The binder covers a patch of the Peptidase M15A C-terminal domain-containing protein where loops bearing methionine, valine and isoleucine meet a helix lined with acidic side chains. It is a helical miniprotein of 82 residues. All the structures and binding outcomes described here come from computation, and none has been measured.

Target sequence: MWVGTRRQFNGLILGGLAMVMITKNFSVDEMMCHCGCGEDSMDMDFMDILQNIREDMNRPLKISSGVRCAEHNSVVSSTGIFGPHVPRKEGTMASDILISGADALRLVDIARKHGISGVGISQRGPHAKRFIHIDTLSDEKHPRPTMWSY

Starting binder sequence: QDFGDGMSDEEKYAALRAARREVAAKERALDEEAEGDPARRSKPRRARRRIAVYEKLRKKYAKLERFDAFLAYLIYRARRDL

The predicted pose of the binder on its target:
């Protein structure tokens, strides 16, 4: 019987099966499309930036949306097949983070320092629903840098 | 926190970026070889070759735990094409 630190048996810490991680702090499960289609392709440059942001924030970041397949995006958004969460060839380059108040402002500052180019602000209504959208899009349909509100 | 060896945050980020550039270069080399060789164009064969490259890089960068997670994820994605 093994007795050890988290480092010696990571699968046991996660309920006996290894969780598939994209980076140290972000899993495939939390980033994948919520519709159940199995789409989970995240752009690696974006994920490196997200991980850098997480480390500088020095607190957990709760992800409300990462990948949205084109079908799911058309149900929940008006942005169409080129919406920021719809995966490109390299994967999805966007994430929504449930966060509010002073931490949301700090998130935007840190995100910009790490190369985030698109910032969407949703900071009205119940605190549990407030979020910040971040992305690294650079195509002609999404001129960057920019900020918008919902 | 994953770099408890006295490096500054900037040095840690630079090391990660450099390692990621090596992955990208290896991937480009494999893509170029596949364009020139029909035997290397099948989806499963391209995936197996990518996995072999990533496993070799995992050995090279075994002590860089954050980068190891990236390589494991790339292997996970490549296995979908087997």
């Amino acid at each position: 019987m093994w007795v050890g630190t988290r480092r010696q048996f990571n699968g046991l810490i996660l309920g006996g099966l290894a969780m598939v991680m994209i980076t140290k702090n972000f899993s495939v499960d939390e980033m994948m499309c919520h519709c159940g289609c199995g789409e989970d392709s995240m752009d690696m440059d974006f994920m490196d930036i997200l991980q850098n942001i997480r480390e500088d924030m020095n607190r957990p970041l709760k992800i409300s949306s990462g990948v949205r397949c084109a079908e799911h995006n058309s149900v929940v958004s008006s942005t169409g097949i080129f919406g920021p969460h719809v995966p490109r060839k390299e994967g999805t380059m966007a994430s929504d983070i449930l966060i509010s108040g002073a931490d949301a402002l700090r998130l935007v500052d840190i995100a910009r320092k790490h190369g985030i180019s698109g910032v969407g602000i949703s900071q009205r209504g119940p605190h549990a629903k407030r979020f910040i959208h971040i992305d690294t899009l650079s195509d002609e349909k999404h001129p960057r840098p920019t900020m918008w509100s919902y | 926190q994953d770099f408890g060896d006295g490096m500054s945050d900037e040095e840690k980020y630079a090391a990660l970026r450099a390692a990621r550039r090596e992955v990208a270069a290896k991937e480009r080399a494999l893509d170029e070889e596949a364009e020139g060789d029909p035997a290397r164009r099948s989806k499963p064969r391209r995936a197996r070759r990518r996995i072999a490259v990533y496993e070799k890089l995992r050995k090279k960068y075994a002590k860089l735990e954050r980068f190891d997670a990236f390589l494991a994820y790339l292997i996970y994605r490549a296995r979908r094409d087997l």

Each round makes substitutions in the template, the best binder so far, and compares the variant with it. The starting binder is the first template.

Round 1 combines Leu16Ile in helix 1 with Ala69Glu in helix 3. Leu16 has no steady contact with the target, while Ala69 rests against target Thr23. The pair is predicted to impair binding and is dropped. The variant cannot be placed reliably on the target, so there are no new contacts to explain why.

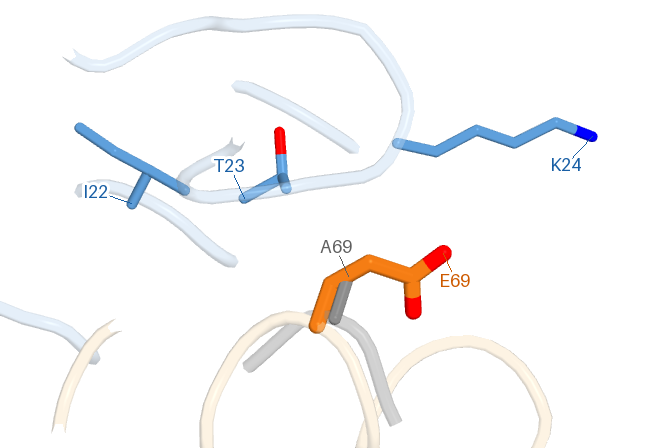
Ala69Glu beside target Ile22, Thr23 and Lys24, with the old side chain in gray, the new one in orange and target residues in blue. Each close-up shows one of several predicted models, with close polar atoms joined by dashes; a bond that most other predictions lack is treated as absent in the text.

Round 2 makes Glu65Gly and Arg66Glu in a binder loop, plus Tyr76Arg in helix 3. Glu65 grazes target Arg7, Arg66 forms salt bridges with target Asp48 and Glu55, and Tyr76 lies against target Val20, Val28 and Asp40, hydrogen bonding to the last. Predicted affinity is lower, and the template stays. No dependable pose emerges, but repulsion between Glu66 and the acidic helix could contribute, as could losing the tyrosine ring.

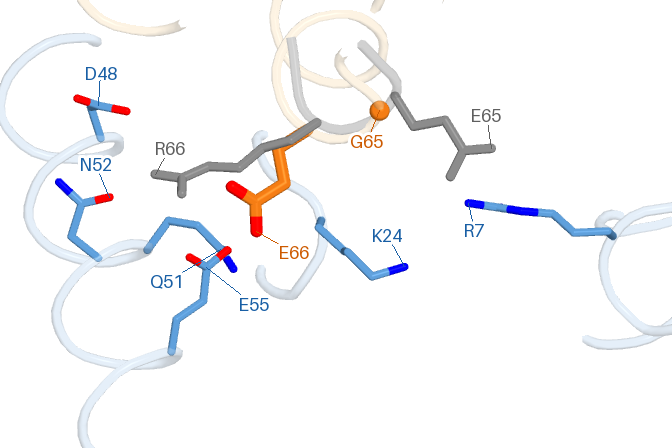
Arg66Glu and Glu65Gly, with target Arg7, Asp48, Asn52 and Glu55.

Round 3 brings Tyr13His and Arg17His to helix 1. Tyr13 touches target Asn52 and His114 and hydrogen bonds to target Asp56, whereas Arg17 has no stable partner. The histidines are predicted to impair binding and are not kept. Their placement is uncertain, though His13 may be too short to reach target Asp56.

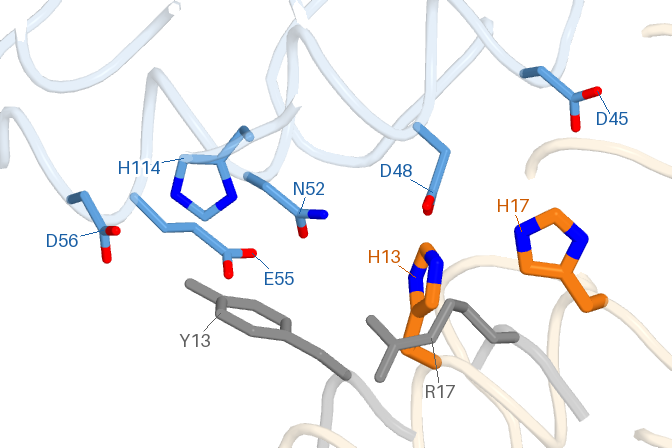
Tyr13His and Arg17His, with target Asn52, Asp56 and His114.

In round 4, Phe70Leu accompanies Tyr76Arg. Phe70, in helix 3, nestles among target Thr23, Met44, Met47 and Asp48, and Tyr76 covers target Val20, Val28 and Asp40. The variant has lower predicted affinity and is set aside. Its pose is unresolved. Both variants carrying Arg76 fare poorly, which suggests that a charged group suits the valines less than a ring does, although neither isolates that substitution.

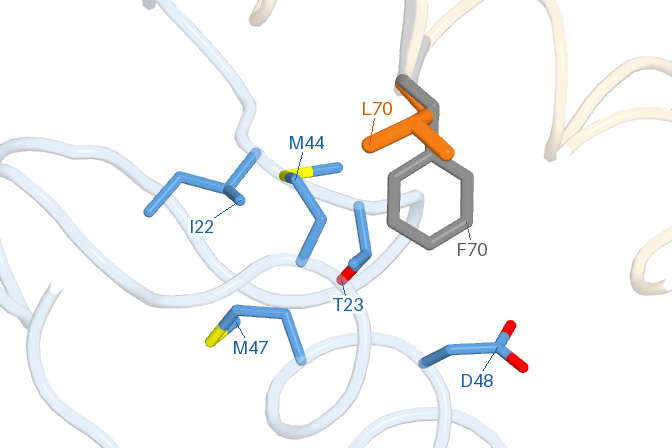
Phe70Leu, with target Thr23, Met44, Met47 and Asp48.

Round 5 tests Arg20Gln, Arg77Lys and Arg80Asp. From helix 1, Arg20 contacts target Met44 and pairs with target Asp45. From helix 3, Arg77 hydrogen bonds to the target's Ser41 and Met42 backbone, while Arg80 engages its Gly38 backbone and Asp40. Together the substitutions are predicted to impair binding, leaving the template unchanged. No trustworthy structure results, but removing positive charge near these aspartates is a plausible cost.

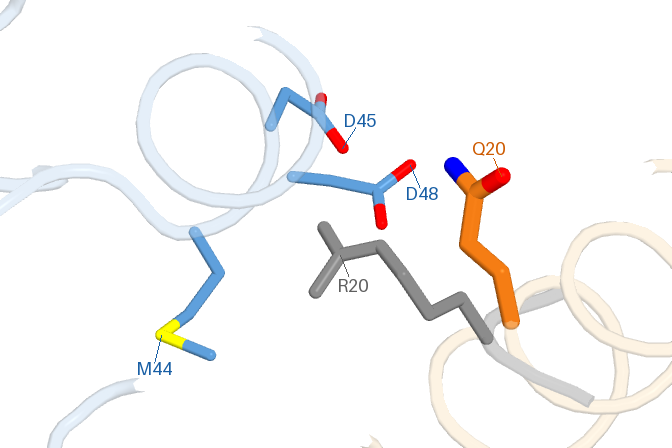
Arg20Gln, with target Met44, Asp45 and Asp48.

Round 6 pairs Arg66Leu with Ala69Ser. Besides its salt bridges, Arg66 touches target Gln51 and hydrogen bonds to target Asn52; Ala69 meets target Thr23. Predicted affinity falls, and the variant is discarded. Its binding geometry is unclear. Leucine may be a poor match for such polar surroundings, though the serine could also matter.

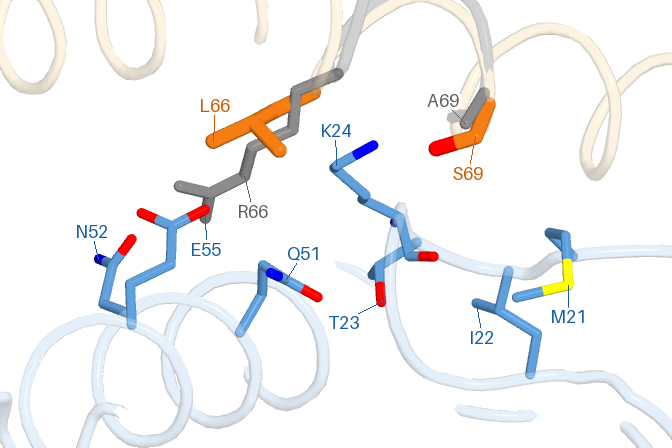
Arg66Leu and Ala69Ser, with target Thr23, Gln51, Asn52 and Glu55.

Round 7 introduces Tyr13Arg and Ala69Glu, replacing the tyrosine beside target Asn52, Asp56 and His114 and the alanine on target Thr23. This pair is predicted to improve binding, and the variant becomes the template. Arg13 hydrogen bonds to target Asn52 and forms salt bridges with target Glu55 and Asp56, while Glu69 keeps the threonine contact. Binder Arg20 gains a salt bridge to target Asp48, although some contacts with target Met42, Met44 and Met47 fade. A long, positive side chain reaching neighbouring acids is the likeliest benefit, but the substitutions are not tested separately.

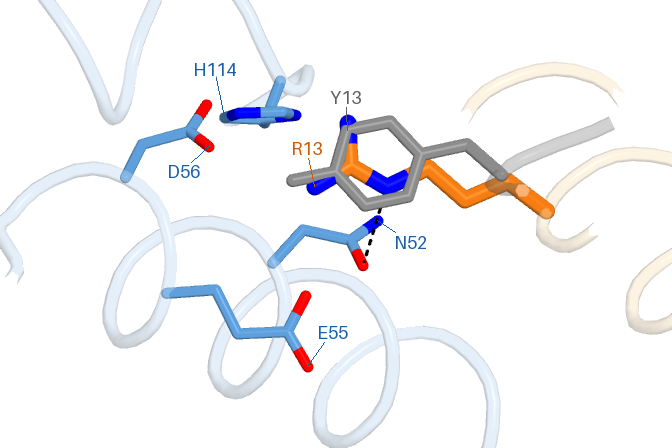
Tyr13Arg, with target Asn52, Glu55, Asp56 and His114.

Round 8 applies Tyr73Glu and Arg80Glu to helix 3. Tyr73 sits against target Ile22, Val28 and Met44 and hydrogen bonds to the target backbone at Asp40 and Met42; Arg80 pairs with that same aspartate. Predicted affinity is much lower, so neither is retained. The variant finds no convincing pose, perhaps because one carboxylate faces a hydrophobic site and the other faces an acid.

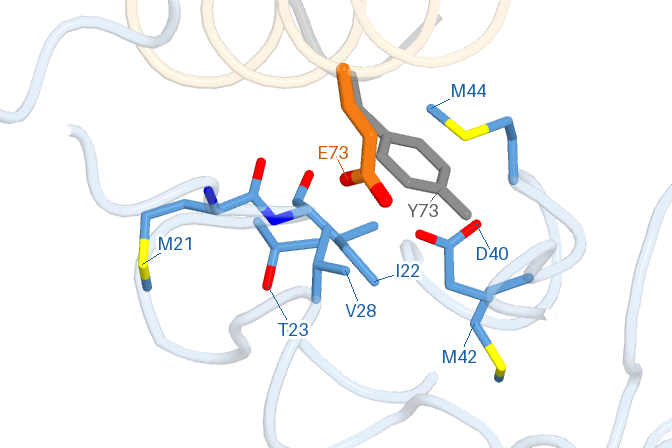
Tyr73Glu, with target Ile22, Val28, Asp40, Met42 and Met44.

Round 9 combines Arg66Gln, Phe70Gln and Ala72Gly. In this template, Arg66 bridges target Asp48 and Glu55, Phe70 leans on target Met44, and Ala72 in helix 3 touches target Asn10. Predicted affinity is higher, and all three enter the template. Gln70 stays against target Met44 and adds a hydrogen bond to target Asp48. Gln66 only brushes the target, Gly72 has no steady contact, and binder Arg20 settles against target Met44 and Asp45. Glutamine at position 70 may suit the border between nonpolar and acidic surface, but the contacts do not fully explain a gain that comes despite lost salt bridges.

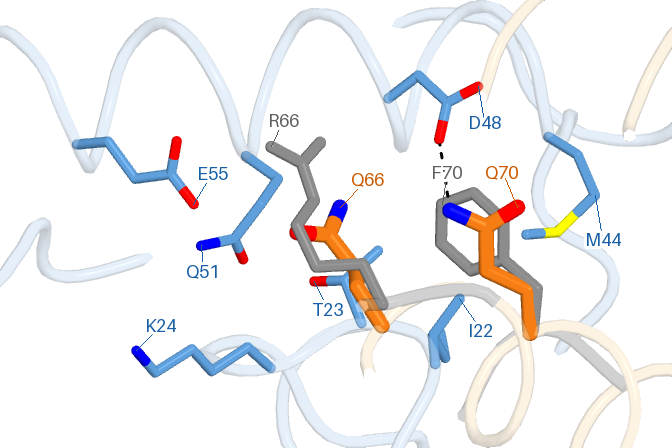
Arg66Gln and Phe70Gln, with target Lys24, Met44, Asp48, Gln51 and Glu55.

Round 10 tries Glu69Lys and Tyr73Trp. Glu69 lies on target Thr23, and Tyr73 occupies the site formed by target Ile22, Val28 and Met44. The substitutions are predicted to impair binding severely and are dropped. Without a reliable pose, one can only infer that tryptophan fits the tyrosine's site badly or that the charge reversal is costly.

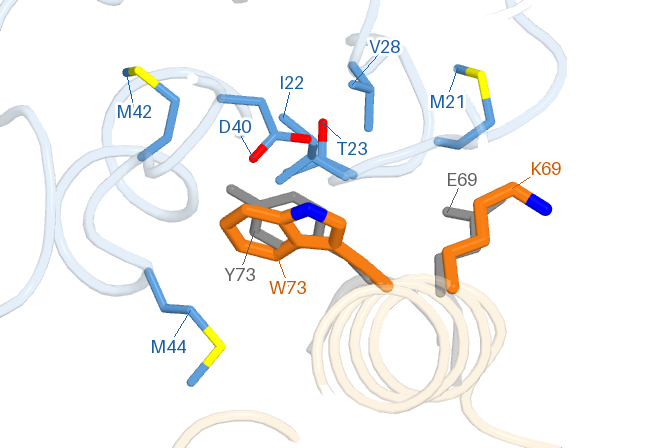
Tyr73Trp and Glu69Lys, with target Ile22, Thr23, Val28 and Met44.

Round 11 makes Arg20Asn and Arg80Lys. Arg20 stretches along target Met44 and forms salt bridges with target Asp45 and Asp48, while Arg80 holds target Gly38 and Asp40. Predicted affinity drops sharply, and the template stands. Lys80 preserves the arginine's interactions, but Asn20 offers only a hydrogen bond to target Asp48. Lost reach and charge at binder position 20 are therefore the more likely cause, and a new salt bridge from binder Asp68 to target Arg7 does not compensate.

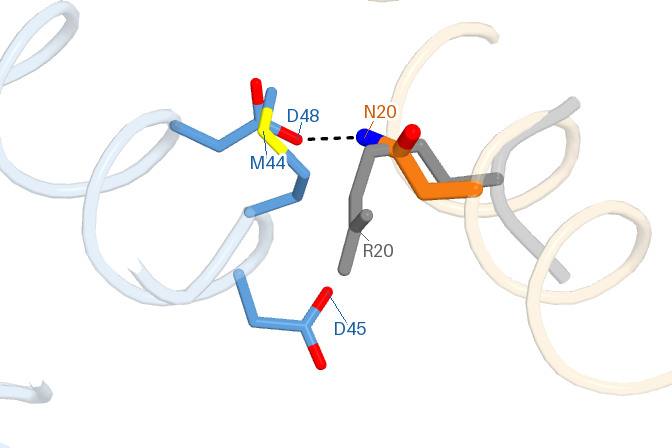
Arg20Asn, with target Met44, Asp45 and Asp48.

Round 12 shortens side chains through Glu65Asp, Gln66Asn and Tyr73Ile. Glu65 now pairs with target Arg7, Gln66 skims target Lys24, Gln51 and Glu55, and Tyr73 spans its hydrophobic site to reach the target backbone. With far lower predicted affinity, the variant is rejected. Its contacts cannot be assigned with confidence, but an isoleucine side chain has no way to reproduce the tyrosine's hydrogen bonds.

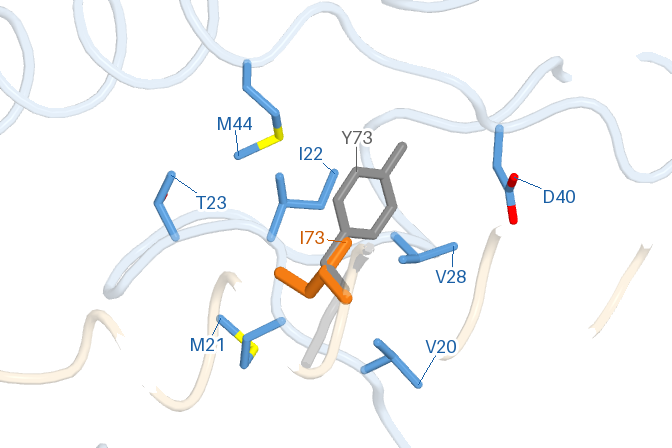
Tyr73Ile, with target Ile22, Val28, Asp40 and Met44.

Round 13 places Tyr73Phe, Leu74Lys and Arg77Gln in helix 3. Tyr73 and Arg77 both hydrogen bond to the backbone of target Met42, and Leu74 lightly touches target Met44. The set is predicted to impair binding greatly and is not carried forward. No clear pose is found. Phenylalanine keeps the ring but lacks the hydroxyl, which may matter, although either accompanying substitution could also be responsible.

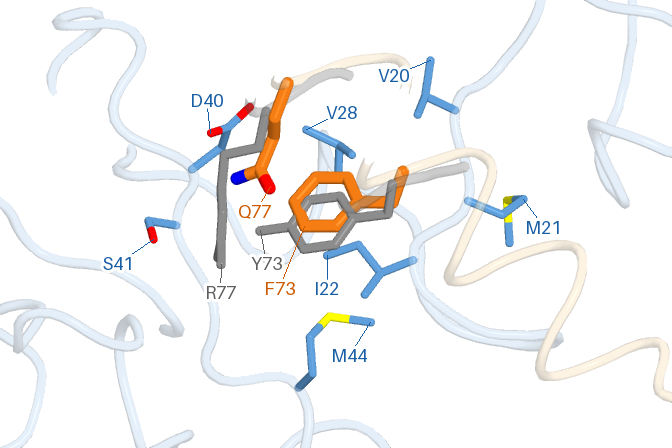
Tyr73Phe and Arg77Gln, with target Ile22, Val28, Asp40, Ser41 and Met44.

Round 14 joins Arg20Phe to Tyr73Leu. Arg20 pairs with target Asp45 and Asp48, and Tyr73 bonds to the target backbone at Asp40 and Met42. Predicted affinity is much lower, and the template is kept. The arrangement of this complex is uncertain, but both new side chains are nonpolar, so the missing polar interactions probably contribute.

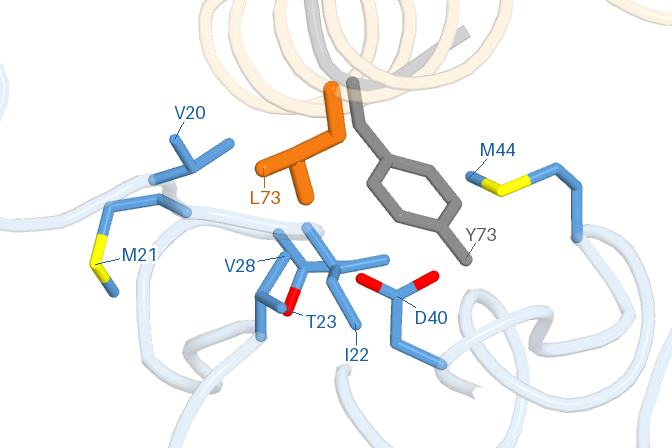
Tyr73Leu, with target Ile22, Val28, Asp40 and Met44.

Round 15 makes Leu16Ile and Gln66Arg. Leu16 has no lasting target contact, and Gln66 sits at the fringe of target Lys24, Gln51 and Glu55. The pair is predicted to improve binding greatly and joins the template. Arg66 lies against target Lys24 and Glu55, forming a salt bridge with the latter, while Ile16 just reaches target Asp48. Binder Arg13, Glu69 and Arg77 also gain contacts, though Arg20 loses its salt bridge to target Asp48. Restored charge pairing at position 66 is a reasonable explanation, but Ile16 may share the credit. Ile16 and Glu69, unfavorable together in round 1, now coexist in the template, so a poor round need not rule out its substitutions in another background.

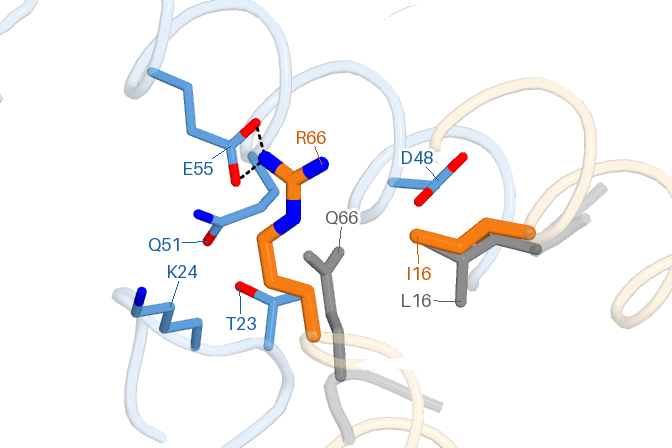
Gln66Arg and Leu16Ile, with target Lys24, Asp48, Gln51 and Glu55.

Round 16 tests Arg13Asp and Glu69Thr. Arg13 engages target Asn52, Glu55 and Asp56, and Glu69 rests on target Met21, Thr23 and Lys24. Predicted affinity is far lower, and neither substitution is kept. Asp13 has no steady target contact, whereas Thr69 still meets target Met21 and Thr23. Replacing a positive charge with a negative one beside the target's acids is the likely problem, and new salt bridges from binder Arg66 and Arg77 do not offset it.

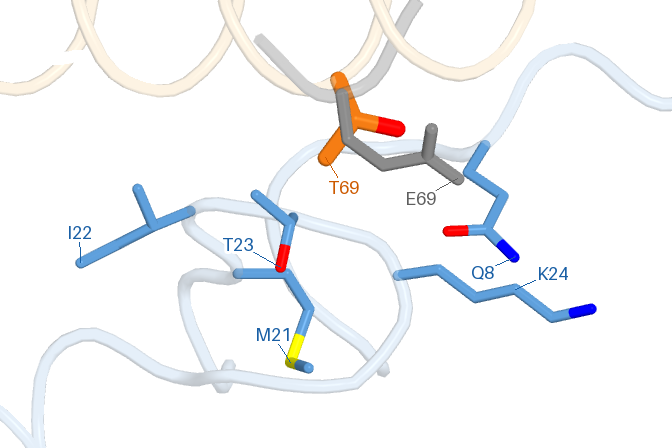
Glu69Thr, with target Met21, Thr23 and Lys24.

The best design overall is the template from round 15, with much higher predicted affinity than the starting binder. It carries Tyr13Arg, Leu16Ile, Ala69Glu, Phe70Gln and Ala72Gly, with position 66 back at arginine, and its interface is modelled with confidence.

Final binder sequence: QDFGDGMSDEEKRAAIRAARREVAAKERALDEEAEGDPARRSKPRRARRRIAVYEKLRKKYAKLERFDEQLGYLIYRARRDL

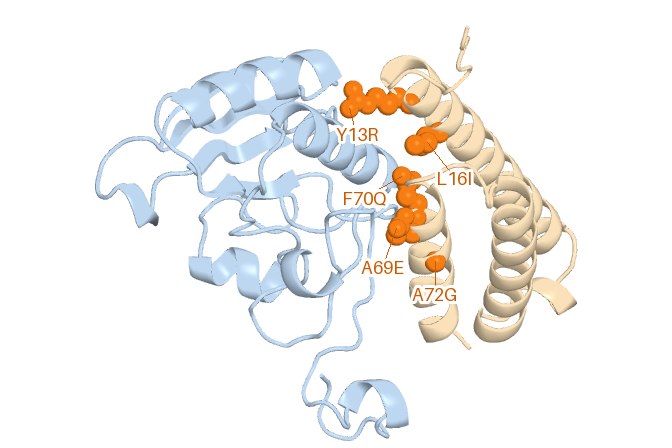
The final complex, with the target in pale blue, the binder in pale orange and side chains that differ from the start as orange spheres.

Against this target, the predictions favor long, positive side chains facing the acidic helix: binder Arg13 at target Glu55 and Asp56, Arg20 at target Asp45, and Arg66 at target Glu55. From helix 3, they favor Tyr73 and Tyr76, which combine hydrophobic packing with hydrogen bonds, supported by Arg77 and Arg80 along the target loop from Gly38 to Met42. Binder Glu69, Gln70 and Leu74 complete the interface around target Thr23 and Met44, with the glutamine also bonding to target Asp48.

The predictions argue against acidic residues at binder positions 13, 66 and 80, uncharged ones at 20, and arginine at 76. Every variant that replaces Tyr73 has much lower predicted affinity, making it the first residue to preserve. Because the substitutions always come in groups, each of these single-position preferences remains an inference.